The surface this nanobody covers on its target, a zinc-ribbon domain-containing protein from Sphingomonadales, is a patchwork of short strands, helices and connecting loops, with hydrophobic side chains lying among several arginines. All structures and outcomes here are computed, so the verdicts reflect predictions rather than measured affinities.

Target sequence: MSRYVDGIPVPTCVFEAAAWHQTVRIRCACGHTAFHDPHGLWWLCRCRHWDDGFRALVPRFYCTRCLASLRRKVRPASIDVAKASATIYLPMPPDRVWKSEIRRFRG

Starting nanobody: QLQLVESGGGLVQAGGSMRLSCAASGSIIYYGMGWHRQAPGKQRELVAAIFDTDTSDDDSVKGRFTISRDNTKNTVYLQMNSLKVEDTAVYYCARAESFSPGLEYWGQGTQVTVSS

Numbering runs sequentially along each chain, with no antibody scheme. Each mutant is made from the current lead, initially the starting nanobody, which has no reliably modelled position on the target.

## Mutant 1: S100L

In terms of predicted binding, S100L is neither a gain nor a loss relative to the current lead. Leucine adds hydrophobic surface to CDR3, but neither version docks convincingly, so there are no contacts to interpret. S100 stays.

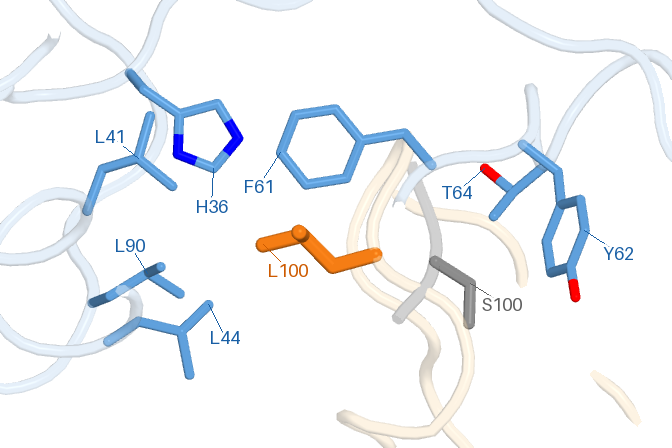
S100L near target F61, Y62 and T64, with the old side chain in gray, the new one in orange and target residues in blue. Only one of the repeated predictions is pictured each time, with dashes for its possible hydrogen bonds; the discussion ignores those that don't recur across predictions.

## Mutant 2: T55Y

Relative to the current lead, T55Y makes the nanobody a poorer predicted binder. A small CDR2 side chain becomes a large aromatic one, but with both placements uncertain, contacts cannot explain the decline. T55 stays.

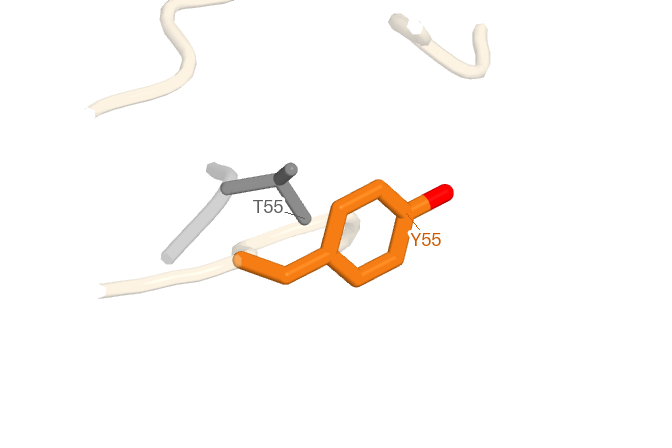
T55Y, with the old binder laid onto the new pose and no target residue close enough to draw.

## Mutant 3: F51Q/S56G/D58W

In this binder, F51Q/S56G/D58W greatly boosts predicted binding. The nanobody now has a well-defined position, with all three CDR2 residues at the interface. Q51 lies against target H32, T64 and R65 and hydrogen-bonds to T64. G56 forms a backbone-to-backbone hydrogen bond with target A68, and W58 rests on target L67 and R71.

Glutamine offers an amide for hydrogen bonding, glycine allows a close backbone approach, and tryptophan can cover both leucine and arginine. This comparison cannot divide the credit among them. The triple mutant becomes the current lead.

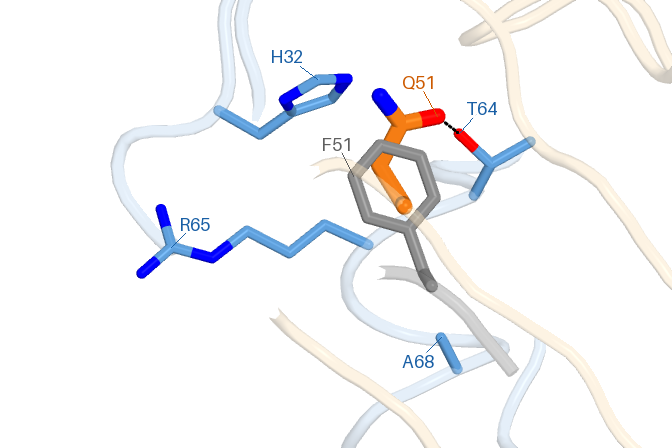
F51Q with target H32, T64, R65 and A68.

## Mutant 4: D52N

Under D52N, the modelled affinity moves downward. In CDR2, D52 only grazes target H32, and N52 has no consistent partner. Elsewhere, binder E97 meets target H36, and binder K62 no longer sits near the like-charged target R71. Neither shift looks harmful, so the contacts leave the loss unexplained. D52 stays.

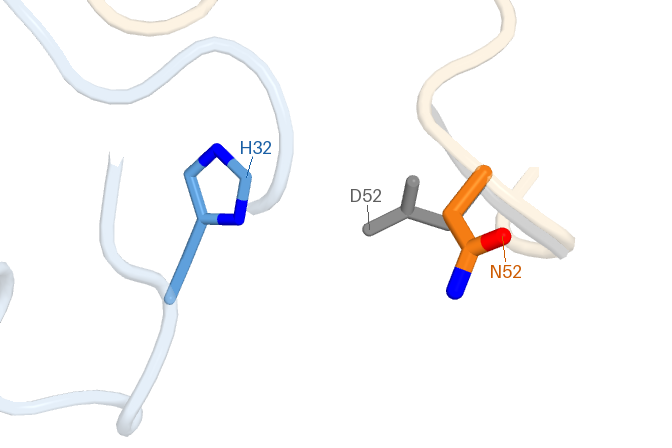
D52N beside target H32.

## Mutant 5: D52T/F99S/S100M

For predicted binding, D52T/F99S/S100M is a large step backward. In the current lead, F99 of CDR3 nestles among target I26, R27, C28, H32, T33, A34, F61, C63 and P76. S100 touches target F61, while D52 brushes target H32. The mutant can no longer be placed reliably. Losing the well-surrounded ring is a plausible cause, but the mutations are not separated here, and none is kept.

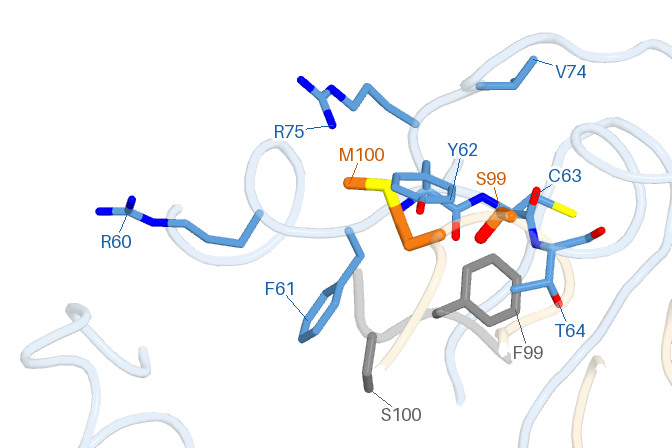
F99S and S100M laid onto the earlier design's pose, near target F61, Y62, C63 and T64.

## Mutant 6: S98P

Compared with the current lead, S98P makes the nanobody a better predicted binder. S98 in CDR3 hydrogen-bonds to target T64 through its backbone. Proline preserves that bonding, adds a backbone hydrogen bond to target H32, and fits against target A34 and I88. Binder K62 also loses its proximity to target R71.

The ring probably supplies nonpolar contact while stiffening the loop. S98P is carried forward.

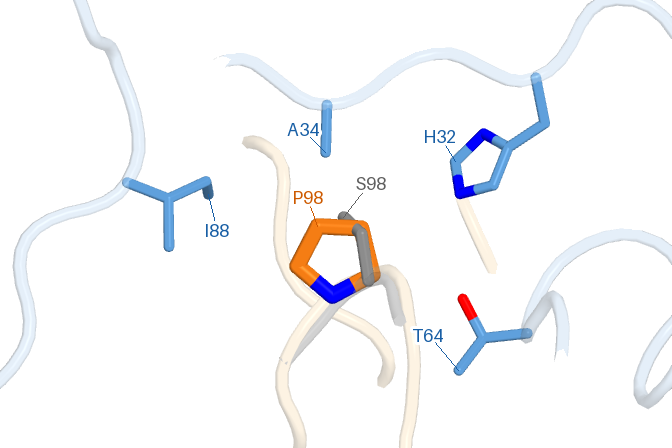
S98P with target H32, A34, T64 and I88.

## Mutant 7: A49R

In this binder, A49R sharply reduces computed binding. The methyl group of A49 in CDR2 sits against target A68, whereas the arginine mutant has no dependable docking position. A long, charged side chain probably cannot fit so close to the target helix. A49 stays.

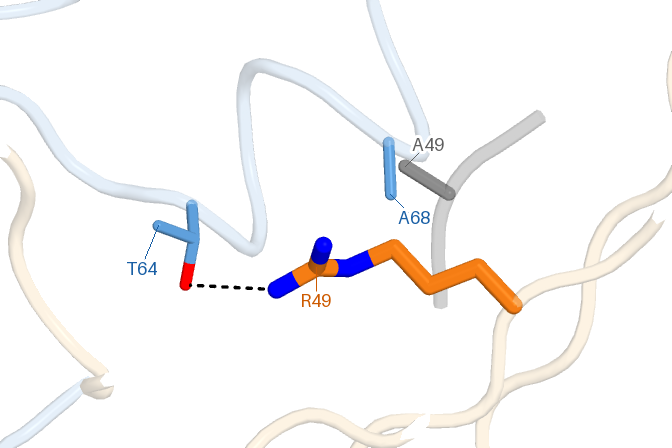
A49R with target T64 and A68.

## Mutant 8: E97V

Under E97V, the expected affinity falls. Both glutamate and valine contact target L90 from CDR3, but neighbouring P98 loses its backbone hydrogen bonds to target H32 and T64. Valine looks like a natural partner for leucine, yet its branched shape may nudge the loop out of register. The mutation is dropped.

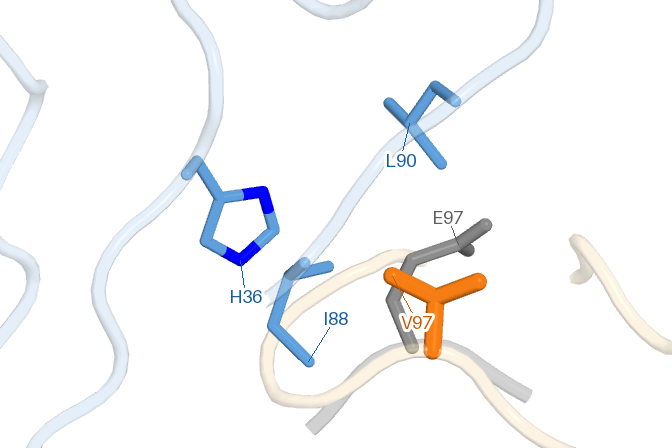
E97V with target H36, I88 and L90.

## Mutant 9: S100N

In terms of modelled binding, S100N is a step back from the current lead. S100 now lies against target Y62, their backbones joined by a hydrogen bond. Asparagine contacts target F61 instead, and binder L103 loses touch with target P91. Serine seems to accommodate the backbone pairing better in this pose, and it stays.

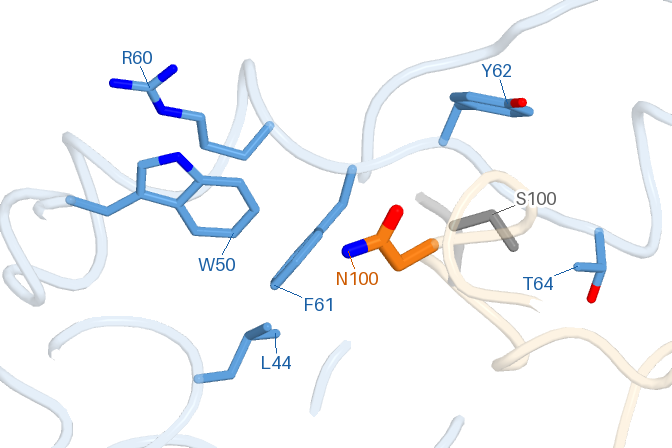
S100N with target L44, W50, F61 and Y62.

## Mutant 10: F99Q

Relative to the current lead, F99Q makes the nanobody a far poorer predicted binder. F99 fills the pocket that includes target I26, C28, A34, F61, C63 and P76, and with glutamine there is no trustworthy bound arrangement. This time position 99 changes alone, suggesting that a flexible polar amide cannot replace the flat hydrophobic ring. F99 stays.

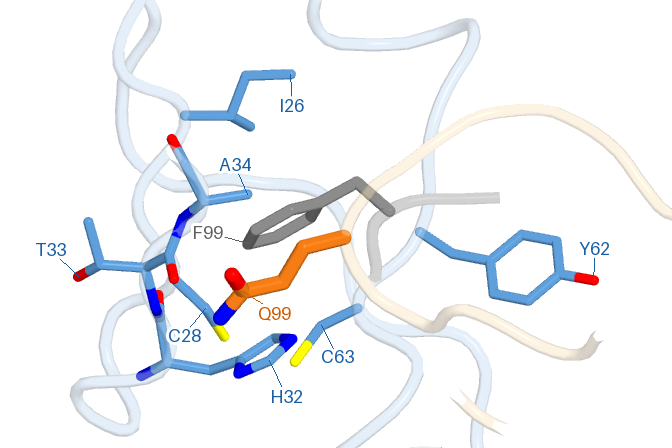
F99Q laid onto the earlier design's pose, near target I26, C28, H32, A34 and C63.

## Mutant 11: Q51F

In this binder, Q51F greatly reduces predicted binding. Phenylalanine still reaches target H32, T64 and R65, but cannot make glutamine's hydrogen bond to T64. Binder D54 also stops packing against target R65, and a new backbone hydrogen bond from binder E97 to target T64 does not compensate. The site appears to need a polar partner as well as filled space, so Q51 stays.

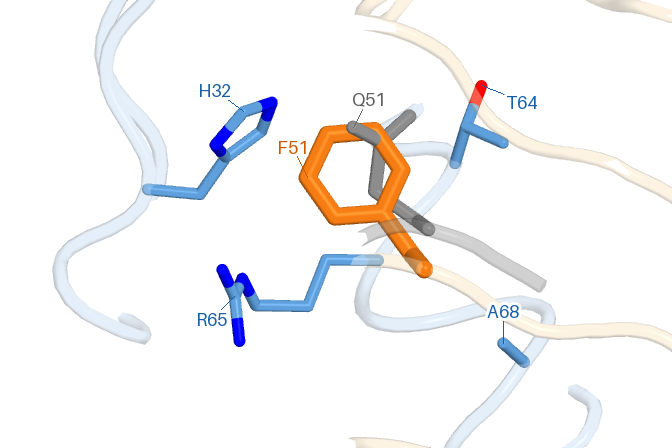
Q51F with target H32, T64, R65 and A68.

## Mutant 12: E97P

Under E97P, the computed affinity moves strongly upward. Position 97 contacts target L90 before and after, so the differences lie elsewhere. Binder L46, in the framework, gains packing against target L67, as do binder P98 against target H32 and binder P101 against target L44. In exchange, P101 leaves target Y62, L103 leaves target P91, and G102 loses its backbone hydrogen bond to target R48.

Since valine fares worse here, simply removing the charge is an unlikely explanation. Consecutive prolines may instead hold CDR3 in a shape that suits the surface. E97P joins the current lead.

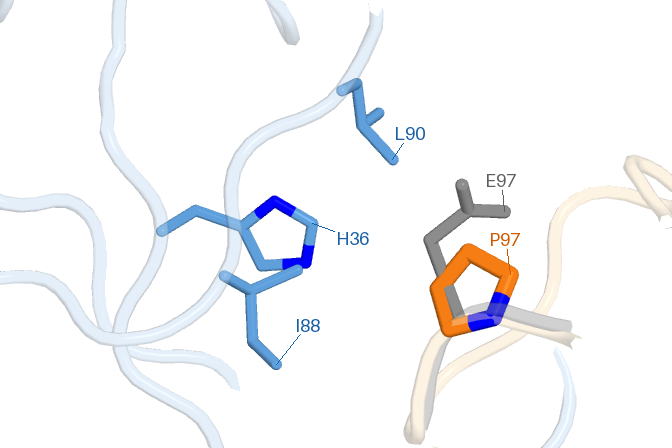
E97P with target H36, I88 and L90.

## Mutant 13: Q51N

For predicted binding, Q51N is a major step backward. Asparagine keeps the amide but is one methylene shorter. It loses the hydrogen bond to target T64 and the surrounding packing, only skimming target R65 and A68. Binder D54 also loses its salt bridge to target R65 and its packing against target R65 and S69. Reach seems to matter as well as polarity, and Q51 stays.

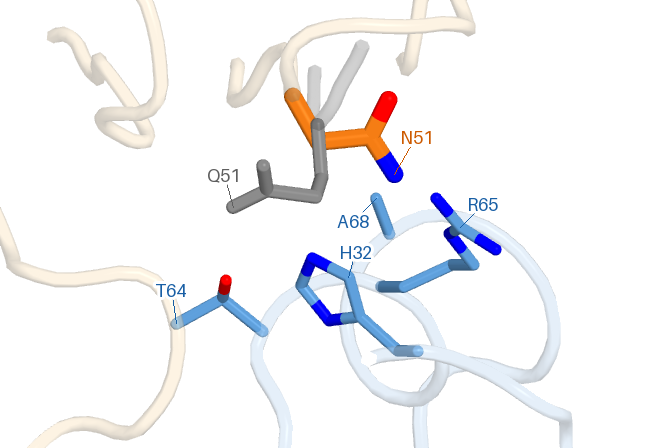
Q51N with target H32, T64, R65 and A68.

## Mutant 14: W58D

Against the current lead, W58D makes the nanobody a much weaker predicted binder. Tryptophan covers target L67 and R71, whereas aspartate hardly reaches R71. An acid near an arginine looks attractive on paper, but no salt bridge appears, and the lost packing probably accounts for the decline. W58 stays.

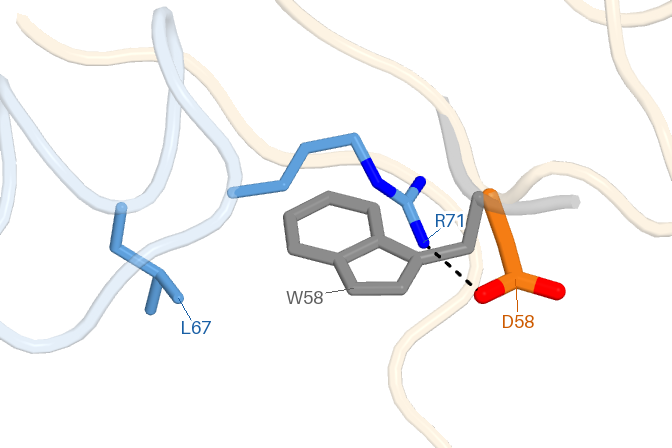
W58D with target L67 and R71.

## Mutant 15: Y30A/D57Q/P98Y

In this binder, Y30A/D57Q/P98Y sharply reduces modelled binding. In CDR1, Y30 rests on target T87, while alanine makes only glancing contact with target T87 and I88. In CDR2, D57Q turns a marginal contact with target R71 into a backbone hydrogen bond. Y98 retains most of proline's contacts but loses the backbone hydrogen bond to target H32. Nearby, binder F99 trades target T33 for Y62, and binder L103 meets target L44.

Reduced CDR1 packing or a looser CDR3 could contribute, but no mutation is isolated. All three are dropped.

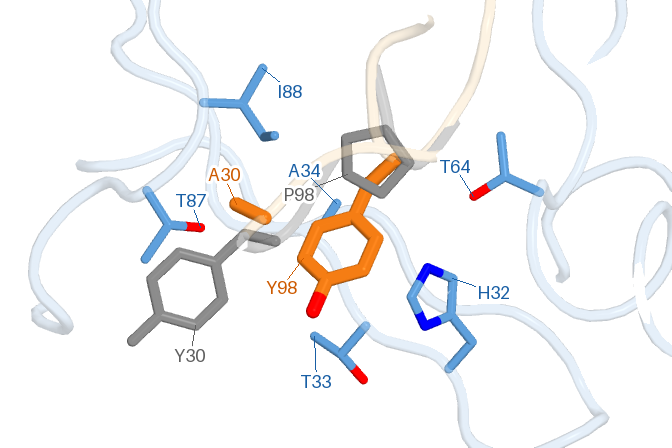
P98Y and Y30A with target H32, A34, T64, T87 and I88.

## Mutant 16: G32I/Q51H/D54N

Under G32I/Q51H/D54N, the predicted affinity drops steeply. Binder I32 in CDR1 packs against target T64, which glycine only brushes. However, H51 retains only target R65 from glutamine's partners, and N54 gives up aspartate's salt bridge and packing. Binder L46 shifts from target L67 to A68, while binder A49 and G56 lose their contacts with target A68.

CDR2 seems to lose its seating along the helix, though the blame cannot be assigned to one mutation. The current lead stands.

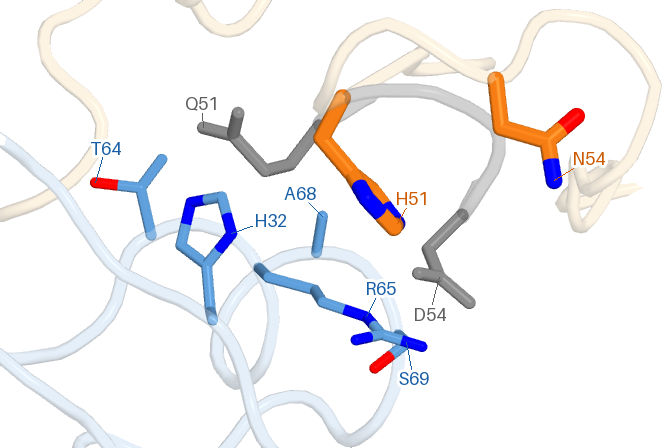
Q51H and D54N with target H32, T64, R65, A68 and S69.

## The final design and its interface

The best design overall is mutant 12, which carries F51Q/S56G/D58W/E97P/S98P and is predicted to bind far better than the start.

Final nanobody: QLQLVESGGGLVQAGGSMRLSCAASGSIIYYGMGWHRQAPGKQRELVAAIQDTDTGDWDSVKGRFTISRDNTKNTVYLQMNSLKVEDTAVYYCARAPPFSPGLEYWGQGTQVTVSS

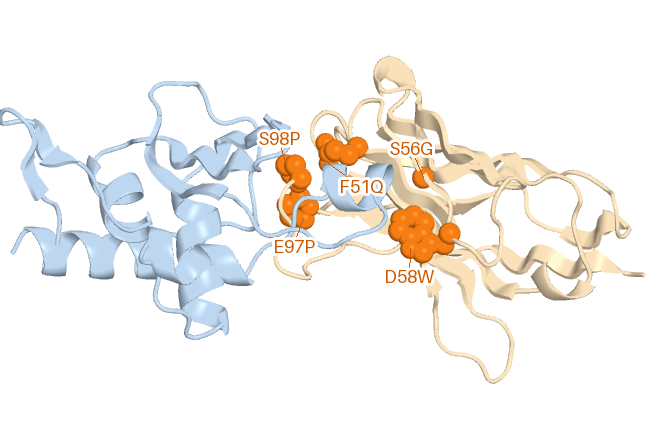
The whole final complex, with the target in pale blue, the binder in pale orange and side chains that differ from the start as orange spheres.

In CDR3, the predictions favor a hydrophobic aromatic ring at 99, filling the pocket around target I26, A34 and F61. They favor prolines at 97 and 98, which probably set up the loop's backbone hydrogen bonds to target H32, Y62 and T64, and serine over asparagine at 100.

Along the target helix from T64 to S69, they favor glutamine at binder position 51, long and polar enough to bond to target T64, together with a small side chain at 49 and a broad aromatic one at 58. Binder D54, G56, Y30 and Y31 add supporting contacts, although none is tested alone.

The changes to avoid, according to these predictions, are a polar replacement for F99, a long charged residue at 49, a shorter or purely hydrophobic one at 51, asparagine at 52, valine at 97, and trading the packing of W58 for a small acid.